An antibody Fv against SarZ, changed round by round

The target is SarZ, an HTH-type transcriptional regulator from Lebetimonas (target residues are written without a prefix): MNLDIESFISLKLSNTLNTMRKVFNKAILEYDISSEQYIVLKLINEKKLTPTKIADILNKDKAAITRFINALEHKKLIKKENFIDKRSYKIVITEKGKTVLKDIDNIVLKFRKKIEKNISKEKIECLFEVLAKIEKIMKD

The starting binder is an antibody Fv (H: marks the heavy chain and L: the light chain, each numbered sequentially as shown): VH: EVQLQQSGPELVKPGASVKMSCKASGYNFTKYEMHWVKQKPGQGLEWIGYIYPGDGDTKYNEKFKGKATLTSDKSSSTAYMELSSLTSEDSAVYYCAREPSLAYWGQGTLVTVSA VL: DIVMTQSPATLSVTPGDRVSLSCRASQSVVDELHWYRQKSHESPRLLIKYASMLQSGIPSRFSGSGSGSDFTLSINSVEPEDVGVYYCQNDDGGVLTFGSGTKLEIK

Folding the sequences together gives this model.
Amino acid sequence: MNLDIESFISLKLSNTLNTMRKVFNKAILEYDISSEQYIVLKLINEKKLTPTKIADILNKDKAAITRFINALEHKKLIKKENFIDKRSYKIVITEKGKTVLKDIDNIVLKFRKKIEKNISKEKIECLFEVLAKIEKIMKD
Amino acid sequence: EVQLQQSGPELVKPGASVKMSCKASGYNFTKYEMHWVKQKPGQGLEWIGYIYPGDGDTKYNEKFKGKATLTSDKSSSTAYMELSSLTSEDSAVYYCAREPSLAYWGQGTLVTVSA
Amino acid sequence: DIVMTQSPATLSVTPGDRVSLSCRASQSVVDELHWYRQKSHESPRLLIKYASMLQSGIPSRFSGSGSGSDFTLSINSVEPEDVGVYYCQNDDGGVLTFGSGTKLEIK
């Protein structure tokens, strides 16, 4: 097995992700939201979650999630709903938040379509399978 | 084109008050927070607070509570900051800046407090 | 309260140099970290938002990296027009905190 830097799977993945991130960041610049904040907002829209559950899903500590939530609330993209007790709350997306999500989802969809026009469905499915196997191998 | 035009320089005496303005154009004034930032000569930037002209909501840096008062006038698209009980420590350039991420700044208003 | 610490305080460079400016938060700010440049006698200008998102109209020689509490602004090849003071800034739910600034000078 050749150990030159060009054969490193992790470097290839990192470079690919960085390239995709730069293009995506430029495309969403007008929405005053980071790509990670978009992921949190999308998660909130799909499920009614507590901050603790969001932290678990994203593998982040609760303090970091609280900061994301405060940022999204300040931008009026989410709101804290009815404190069921003084120790917890539910987070719901606002109409402004739904509009932002829809617009950014459309941008994501355009990127997906561009990839699918240039890379066959079979290769994309193989890529997902390979990535899943790598994740399982590294966890074992 | 978004523009923030601030009022001219002020020379004031200790103990007085001063009110400066930031006139906005090129966007819907009621939909964005207007922030205020202090910069003493040769020094860094210090956040004062914001006003949301849509509902008049304000938030202040604790250091400026009682010193600064933020208001706005929707009909003229103008934000205001009043500084009270002036001392030499209040001599600075004061900027207005509009969110998001303070992408738009006024030219600054110089306040000089001199006996 | 969040404290934003910038280093170095002053950086003297030659045009063409690659430079890195550091900003450290006293606690995690995740990605609510923004960078500005202020030229002499001018208002600050937004360069980068959310740690790494290059603002429209800013030259590609500028880039930002980091997350959590440690952030870096990089200029790949410094030009004479880049002279000024660079500030990082955290936004914590509408409460803004600026760093102390790094002055960039040409030798």
């Amino acid at each position: 097995m050749n150990l030159d830097i060009e054969s490193f799977i992790s470097l290839k993945l990192s470079n690919t992700l960085n390239t995709m991130r730069k293009v995506f960041n430029k495309a969403i610049l007008e929405y005053d939201i980071s790509s990670e904040q978009y992921i949190v907002l999308k998660l909130i829209n799909e499920k009614k979650l507590t901050p603790t559950k969001i932290a678990d899903i994203l593998n982040k500590d609760k303090a970091a999630i609280t900061r994301f939530i405060n940022a999204l609330e300040h931008k009026k993209l989410i709101k804290k709903e009815n404190f069921i007790d003084k120790r917890s709350y539910k987070i719901v997306i606002t109409e402004k938040g739904k509009t932002v999500l829809k617009d950014i989802d459309n941008i994501v969809l355009k990127f997906r379509k561009k990839i699918e026009k240039n890379i066959s469905k079979e290769k994309i499915e193989c890529l997902f399978e390979v990535l899943a196997k790598i994740e399982k191998i590294m966890k074992d | 084109e978004v523009q923030l035009q601030q009022s001219g320089p002020e020379l004031v005496k200790p103990g007085a008050s001063v009110k400066m303005s930031c006139k906005a154009s090129g966007y819907n004034f009621t939909k964005y927070e207007m922030h205020w930032v202090k910069q003493k000569p040769g020094q860094g930037l210090e956040w004062i607070g914001y006003i949301y002209p849509g509902d008049g909501d304000t938030k202040y840096n604790e250091k400026f509570k009682g010193k600064a008062t933020l208001t706005s006038d929707k009909s003229s698209s103008t934000a205001y900051m009043e500084l009270s009980s002036l001392t030499s420590e209040d001599s600075a350039v004061y900027y207005c800046a509009r969110e998001p991420s303070l992408a738009y700044w006024g030219q600054g208003t110089l306040v000089t407090v001199s006996a | 309260d969040i404290v934003m610490t910038q280093s170095p305080a002053t950086l003297s460079v030659t045009p063409g140099d690659r430079v890195s400016l550091s900003c450290r938060a006293s606690q995690s700010v995740v990605d609510e970290l923004h960078w500005y440049r202020q030229k002499s006698h001018e208002s600050p200008r937004l360069l980068i938002k959310y740690a790494s998102m290059l603002q429209s109209g800013i030259p590609s020689r500028f880039s930002g990296s980091g997350s959590g509490s440690d952030f870096t602004l990089s200029i790949n090849s410094v030009e004479p027009e880049d002279v000024g003071v660079y500030y990082c800034q955290n936004d914590d739910g509408g409460v803004l905190t600026f760093g102390s600034g790094t002055k960039l000078e040409i030798k």

Every structure and every change in binding below is computed by a model, not measured, and whether any of these designs really binds is unknown.

1. Round 1 starts from the starting design, which is the best design so far. The changes are L:K49->M + L:S52->Y. L:K49 is a framework residue whose side chain hydrogen-bonds to the backbone of L29 and rests against that residue. L:S52, in CDR-L2, only grazes N25. Binding to the target under L:K49->M + L:S52->Y is predicted to be impaired, so the starting design is kept. The model does not place either new side chain reliably. Methionine cannot replace lysine's charge or its hydrogen bond, which may contribute, but the two changes are not separated.

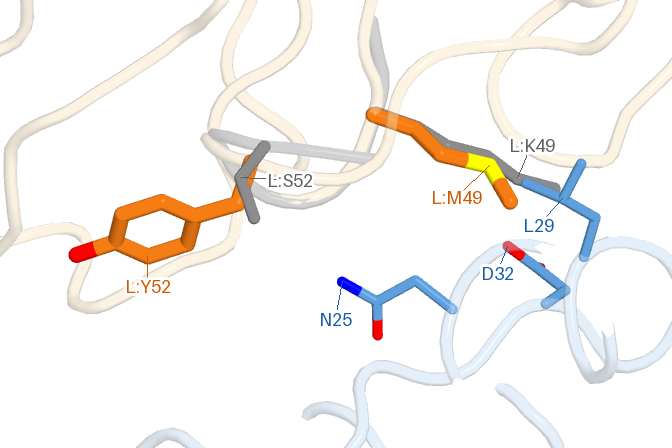
Close-up of L:K49->M + L:S52->Y near target residues N25, L29 and D32, with the old side chains gray, the new ones orange and the target's residues blue. Throughout, dashed lines are the polar contacts of just the one model drawn; the text goes by what most predictions agree on, which may be fewer bonds.

2. The change is L:Y50->S, in CDR-L2. L:Y50 lies against D32, I33 and S34, and its side chain hydrogen-bonds to D32, including its backbone, and to K75. Versus the best design so far, the variant is predicted to bind much worse, and it is set aside. The new serine has no reliable modelled position. Serine is small and has no aromatic ring, so it probably cannot cover the surface that tyrosine covers.

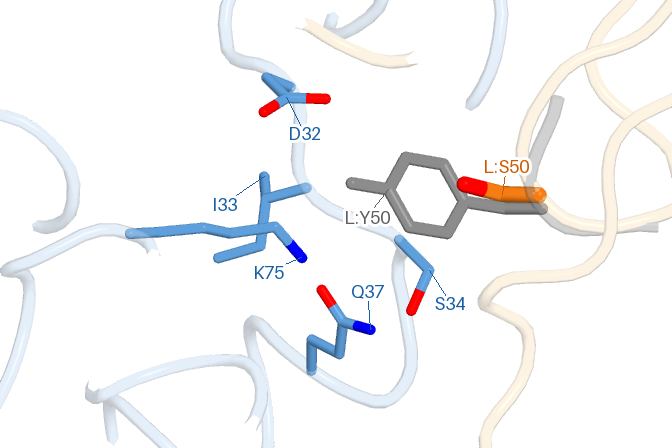
Close-up of L:Y50->S, laid onto the earlier design's pose, with target residues D32, I33, S34, Q37 and K75.

3. The change is H:E33->Y, in CDR-H1. H:E33 hydrogen-bonds to H74 and rests against it. With H:E33->Y, the binder is now predicted to bind the target far more readily, and this variant becomes the best design so far. H:Y33 lies against H74 and K76, and its side chain hydrogen-bonds to the backbone of H74 and to K76. Nearby, H:E99 gains a hydrogen bond and contact with H74, while L:D31 loses its contact with F68. The likely reason is that tyrosine offers a broad aromatic face as well as a polar group.

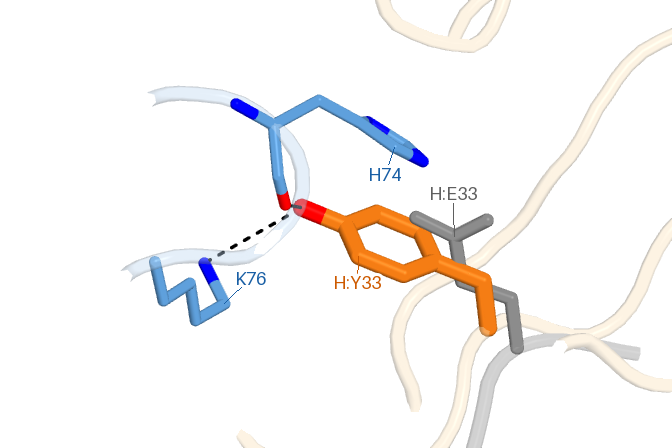
Close-up of H:E33->Y with target residues H74 and K76.

4. The changes are L:D92->E + L:G93->T, both in CDR-L3. L:D92 forms a salt bridge with R67, and the backbone of L:G93 hydrogen-bonds to H74. Together, the changes probably impair binding, and by a large margin in the prediction, so the design carrying H:Y33 stays. Neither new residue is placed reliably. Glutamate keeps the negative charge, so lost charge is not the explanation. Both new side chains are larger, and the added bulk may fit poorly here, though the pair cannot be split.

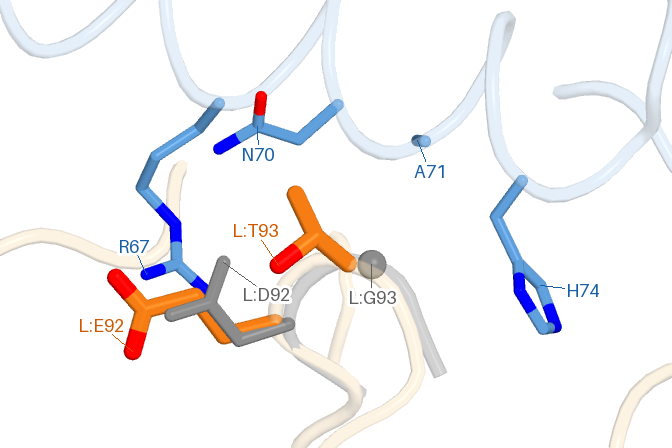
Close-up of L:D92->E + L:G93->T, laid onto the earlier design's pose, with target residues R67, N70, A71 and H74.

5. The change is L:Y50->K, at the CDR-L2 position from round 2. The tyrosine's contacts are as before: D32, I33 and S34 beside it, with hydrogen bonds to D32 and K75. In this binder, L:Y50->K is predicted to reduce binding greatly, and it is not carried forward. The lysine has no reliable modelled position. Like serine, it lacks an aromatic ring, which is the simplest inference that covers both results.

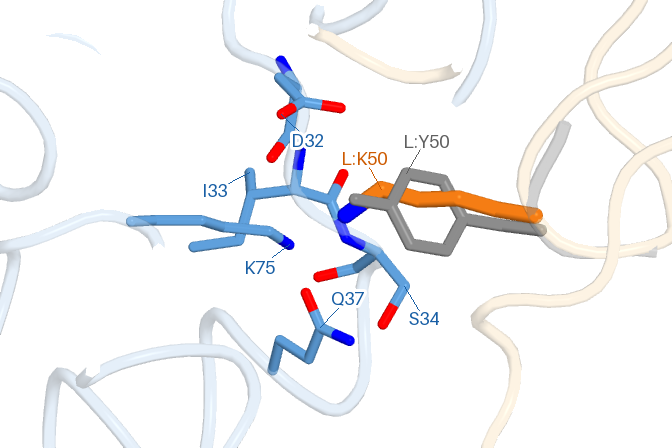
Close-up of L:Y50->K, laid onto the earlier design's pose, with target residues D32, I33, S34, Q37 and K75.

6. The changes are H:Y33->E + H:P100->G + L:D91->N + L:V95->I. H:Y33 has the H74 and K76 contacts described in round 3. H:P100, in CDR-H3, rests against D32. L:D91 and L:V95, both in CDR-L3, have no steady contact with the target. Binding under these four changes is predicted to be impaired, and the best design so far is unchanged. H:E33 returns to H74 alone, H:G100 only grazes D32, and H:E99 loses its contacts with H74. Positions 91 and 95 still have no steady contact. Losing the tyrosine's aromatic surface is a likely cause, but four changes came together.

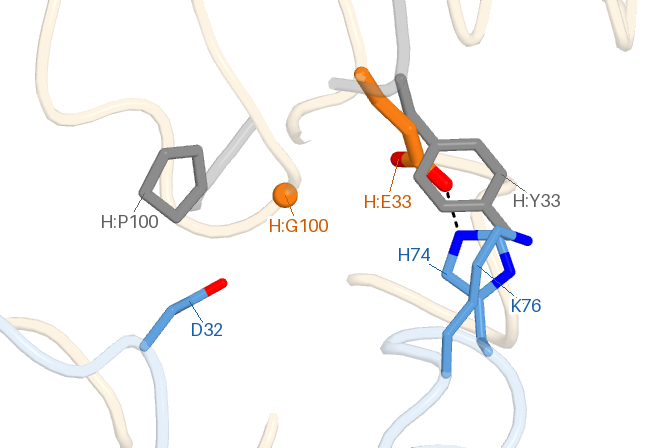
Close-up of H:Y33->E + H:P100->G with target residues D32, H74 and K76.

7. The change is L:E32->I, in CDR-L1. L:E32 hydrogen-bonds to Q37 and forms a salt bridge with K75. Versus the best design so far, the variant is predicted to bind much worse, and it is dropped. The isoleucine makes only slight contact with Q37, R67 and A71. L:Y50 gains contact with Q37 and L:M53 with S34, while L:V30 loses contact with R67. A greasy side chain cannot answer the positive charge of K75, which probably accounts for much of the loss.

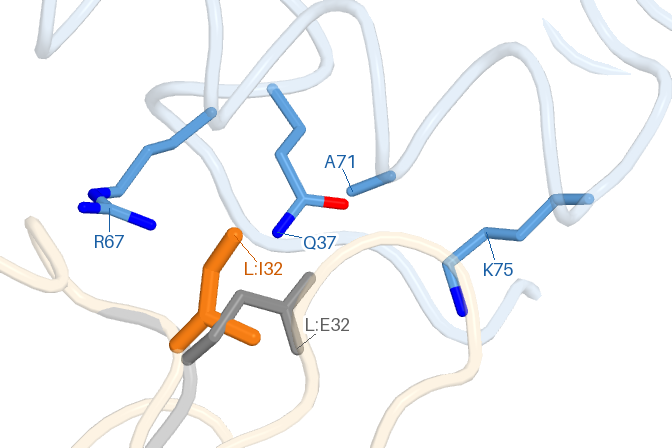
Close-up of L:E32->I with target residues Q37, R67, A71 and K75.

8. The changes are H:Y50->Q + H:S101->N. H:Y50, in CDR-H2, rests against H74, and H:S101, in CDR-H3, hydrogen-bonds to D32. With both changes, the binder is predicted to bind the target about as before. The variant is not carried forward. Each new side chain only skims its old partner. The contacts do not explain why so little changes; perhaps the original ones contribute little.

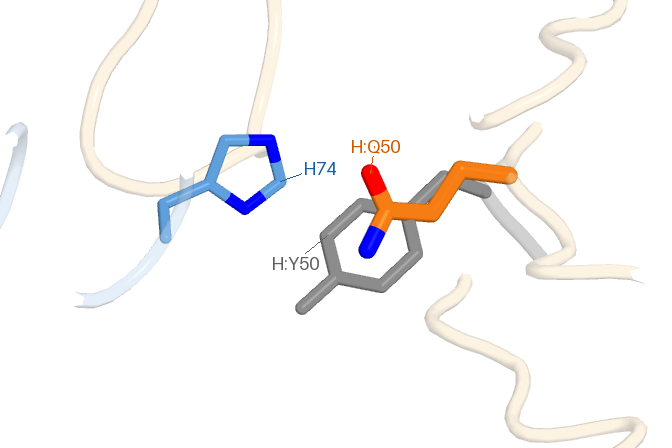
Close-up of H:Y50->Q with target residue H74.

9. The changes are L:Q55->M + L:G93->A. L:Q55, in CDR-L2, makes slight contact with L29. L:G93, in CDR-L3, hydrogen-bonds to H74 through its backbone. This pair probably improves binding, according to the prediction, and becomes the best design so far. L:M55 still makes only slight contact with L29. L:A93 keeps the backbone hydrogen bond and adds contact with N70. Alanine's small side chain may fill a little space without crowding, though the pair shares the credit.

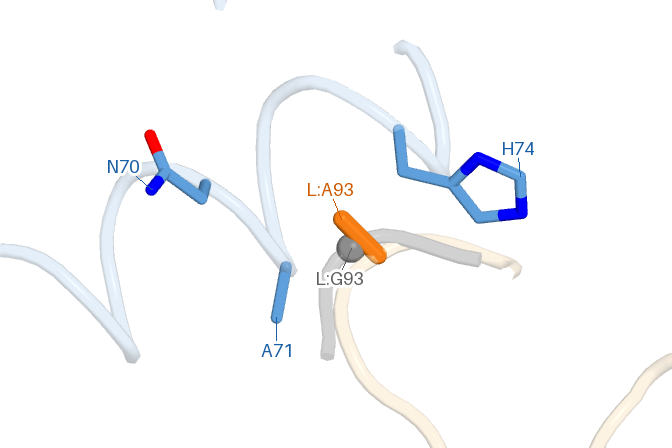
Close-up of L:G93->A with target residues N70, A71 and H74.

10. The changes are H:P100->F + L:V30->T + L:M55->L + L:G94->P. H:P100 rests against D32. L:V30, in CDR-L1, lies against A64, R67 and F68. L:M55 and L:G94 make slight contact with L29 and H74 respectively. In this binder, the four changes are predicted to reduce binding greatly, and the round 9 design stays. H:F100 reaches D32, H74 and K75, but L:T30 no longer meets A64, and L:A93 loses its backbone hydrogen bond to H74. Positions 55 and 94 still make only slight contact. Threonine is more polar than valine, which may suit A64 and F68 less well, but no single change can be blamed.

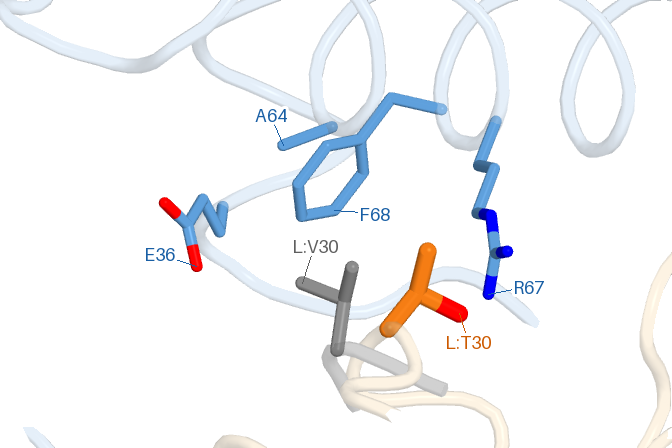
Close-up of L:V30->T with target residues E36, A64, R67 and F68.

11. The changes are H:P100->G + L:S52->N. H:P100 rests against D32, and L:S52 only grazes N25. Binding under this pair is predicted to be about the same, and the best design so far is kept. H:G100 and L:N52 each make slight contact with those same partners, and H:Y33 loses its contact with K76. The contacts alone do not explain why binding holds; the proline's contact may simply matter little.

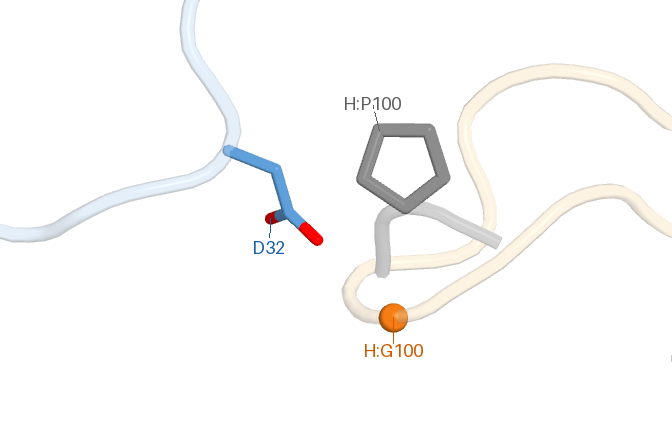
Close-up of H:P100->G with target residue D32.

12. The changes are H:Y50->K + L:Y50->V, one in each chain. H:Y50 rests against H74. L:Y50 lies against I33 and S34 and hydrogen-bonds to D32 and K75. Versus the best design so far, the variant is predicted to bind much worse, and it is set aside. H:K50 still rests against H74, but L:V50 keeps only S34. H:Y33 also loses its hydrogen bond to the backbone of H74 and its contact with K76. Valine, like serine and lysine before it, has no aromatic ring, a likely part of the loss, though H:K50 may contribute.

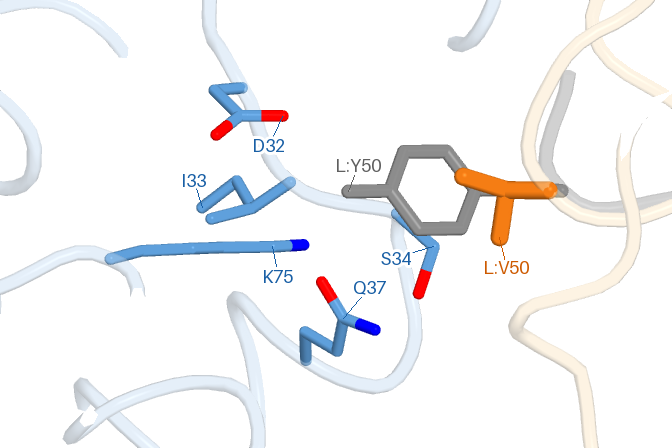
Close-up of L:Y50->V with target residues D32, I33, S34, Q37 and K75.

13. The changes are L:S28->D + L:E32->Q + L:A93->H + L:G94->H. L:S28, in CDR-L1, only grazes R67. L:E32 has its hydrogen bond to Q37 and salt bridge with K75. L:A93 touches N70 and hydrogen-bonds to H74 through its backbone, and L:G94 grazes H74. With these changes, the binder is predicted to bind the target less readily, and they are not kept. L:D28 sits near D61, which has the same charge. L:Q32 turns to R67, L:H93 rests against A71 and H74, and L:H94 grazes N70. L:D92 loses its salt bridge with R67. Poorer charge pairing is a plausible cause, but the changes are not separated.

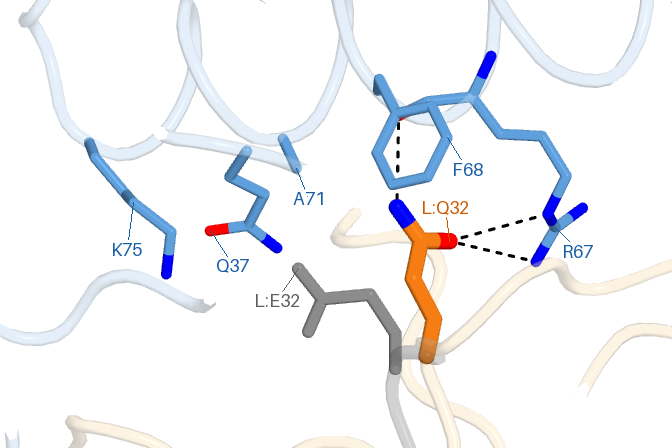
Close-up of L:E32->Q with target residues Q37, R67, F68, A71 and K75.

14. The changes are L:D91->W + L:A93->W, both in CDR-L3. L:D91 makes slight contact with R67, while L:A93 touches N70 and hydrogen-bonds to H74 through its backbone. The pair probably impairs binding, the prediction suggests, and the best design so far stands. L:W91 covers N70, A71 and H74, and L:W93 reaches T66 and N70, but the backbone hydrogen bond to H74 is gone. Added contact does not guarantee better binding; two such large side chains may crowd this loop.

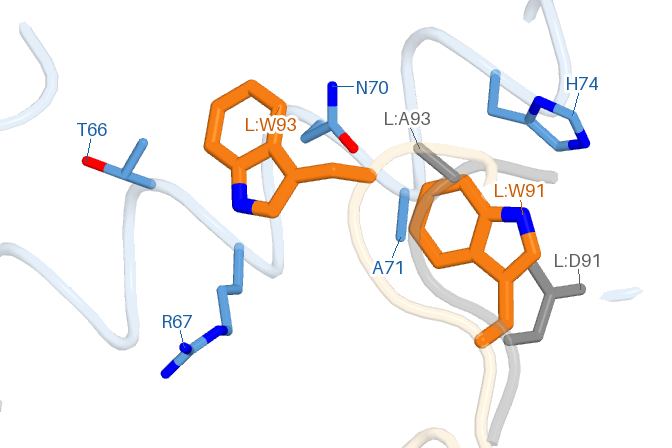
Close-up of L:D91->W + L:A93->W with target residues T66, R67, N70, A71 and H74.

15. The changes are H:E99->A + L:S52->N + L:L54->E + L:N90->L. H:E99, in CDR-H3, hydrogen-bonds to H74 but sits close to D32, which has the same charge. L:S52 and L:L54, in CDR-L2, graze N25 and L29, and L:N90, in CDR-L3, grazes R67. In this binder, the four changes are predicted to boost binding, and the variant becomes the best design so far. H:A99 and L:L90 have no steady contact. L:N52 now rests against R21, hydrogen-bonds to R21 and N25 through its backbone, and also reaches N25 with its side chain. L:E54 grazes K22 and L29. Relief of the charge clash at D32 may help, but the credit is shared.

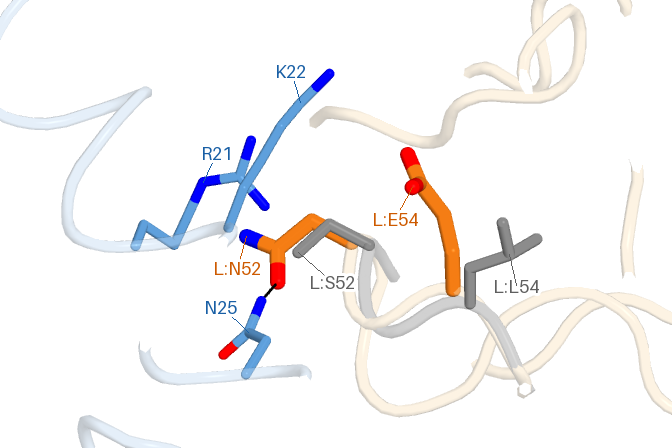
Close-up of L:S52->N + L:L54->E with target residues R21, K22 and N25.

The round 15 design is the best overall, and is predicted to bind far better than the starting design. It carries H:E33->Y, H:E99->A, L:S52->N, L:L54->E, L:Q55->M, L:N90->L and L:G93->A: VH: EVQLQQSGPELVKPGASVKMSCKASGYNFTKYYMHWVKQKPGQGLEWIGYIYPGDGDTKYNEKFKGKATLTSDKSSSTAYMELSSLTSEDSAVYYCARAPSLAYWGQGTLVTVSA VL: DIVMTQSPATLSVTPGDRVSLSCRASQSVVDELHWYRQKSHESPRLLIKYANMEMSGIPSRFSGSGSGSDFTLSINSVEPEDVGVYYCQLDDAGVLTFGSGTKLEIK

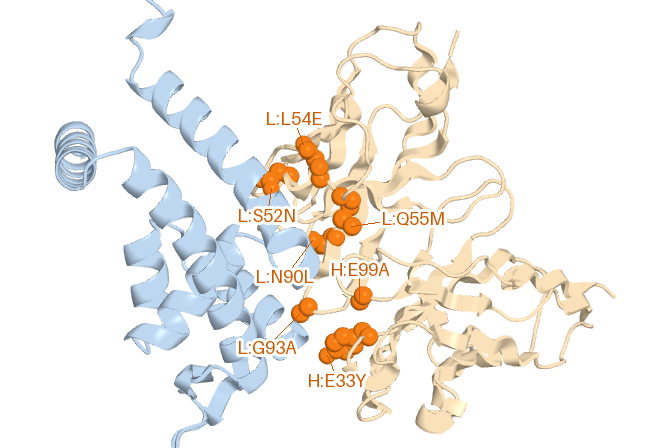
The whole final complex, with the target pale blue, the binder pale orange and the side chains that differ from the start shown as orange spheres.

What this target wants from a binder

The predictions favor an aromatic side chain at two places. L:50 should stay tyrosine, beside D32, I33, S34 and K75: serine and lysine each cost much binding alone, and valine did so in company. H:33 favors tyrosine over glutamate against H74, as a single change showed.

L:32 should keep its acid facing K75. Isoleucine alone was far worse, and glutamine was worse among other changes. L:D92 offers a similar charge match to R67, though it was changed directly only once, alongside L:93.

L:93 seems to want a small residue. Alanine came with a gain, while threonine, histidine and tungsten-sized tryptophan came with losses, always in company. Less certainly, L:49 favors lysine near L29, and L:30 favors a greasy residue against A64 and F68.

H:50 and H:100 look more forgiving: glutamine at the first and glycine at the second each appeared in a pair that left predicted binding about level. What to avoid is losing the ring at L:50, losing the acid at L:32, crowding L:93 and, more tentatively, placing an acid near D32.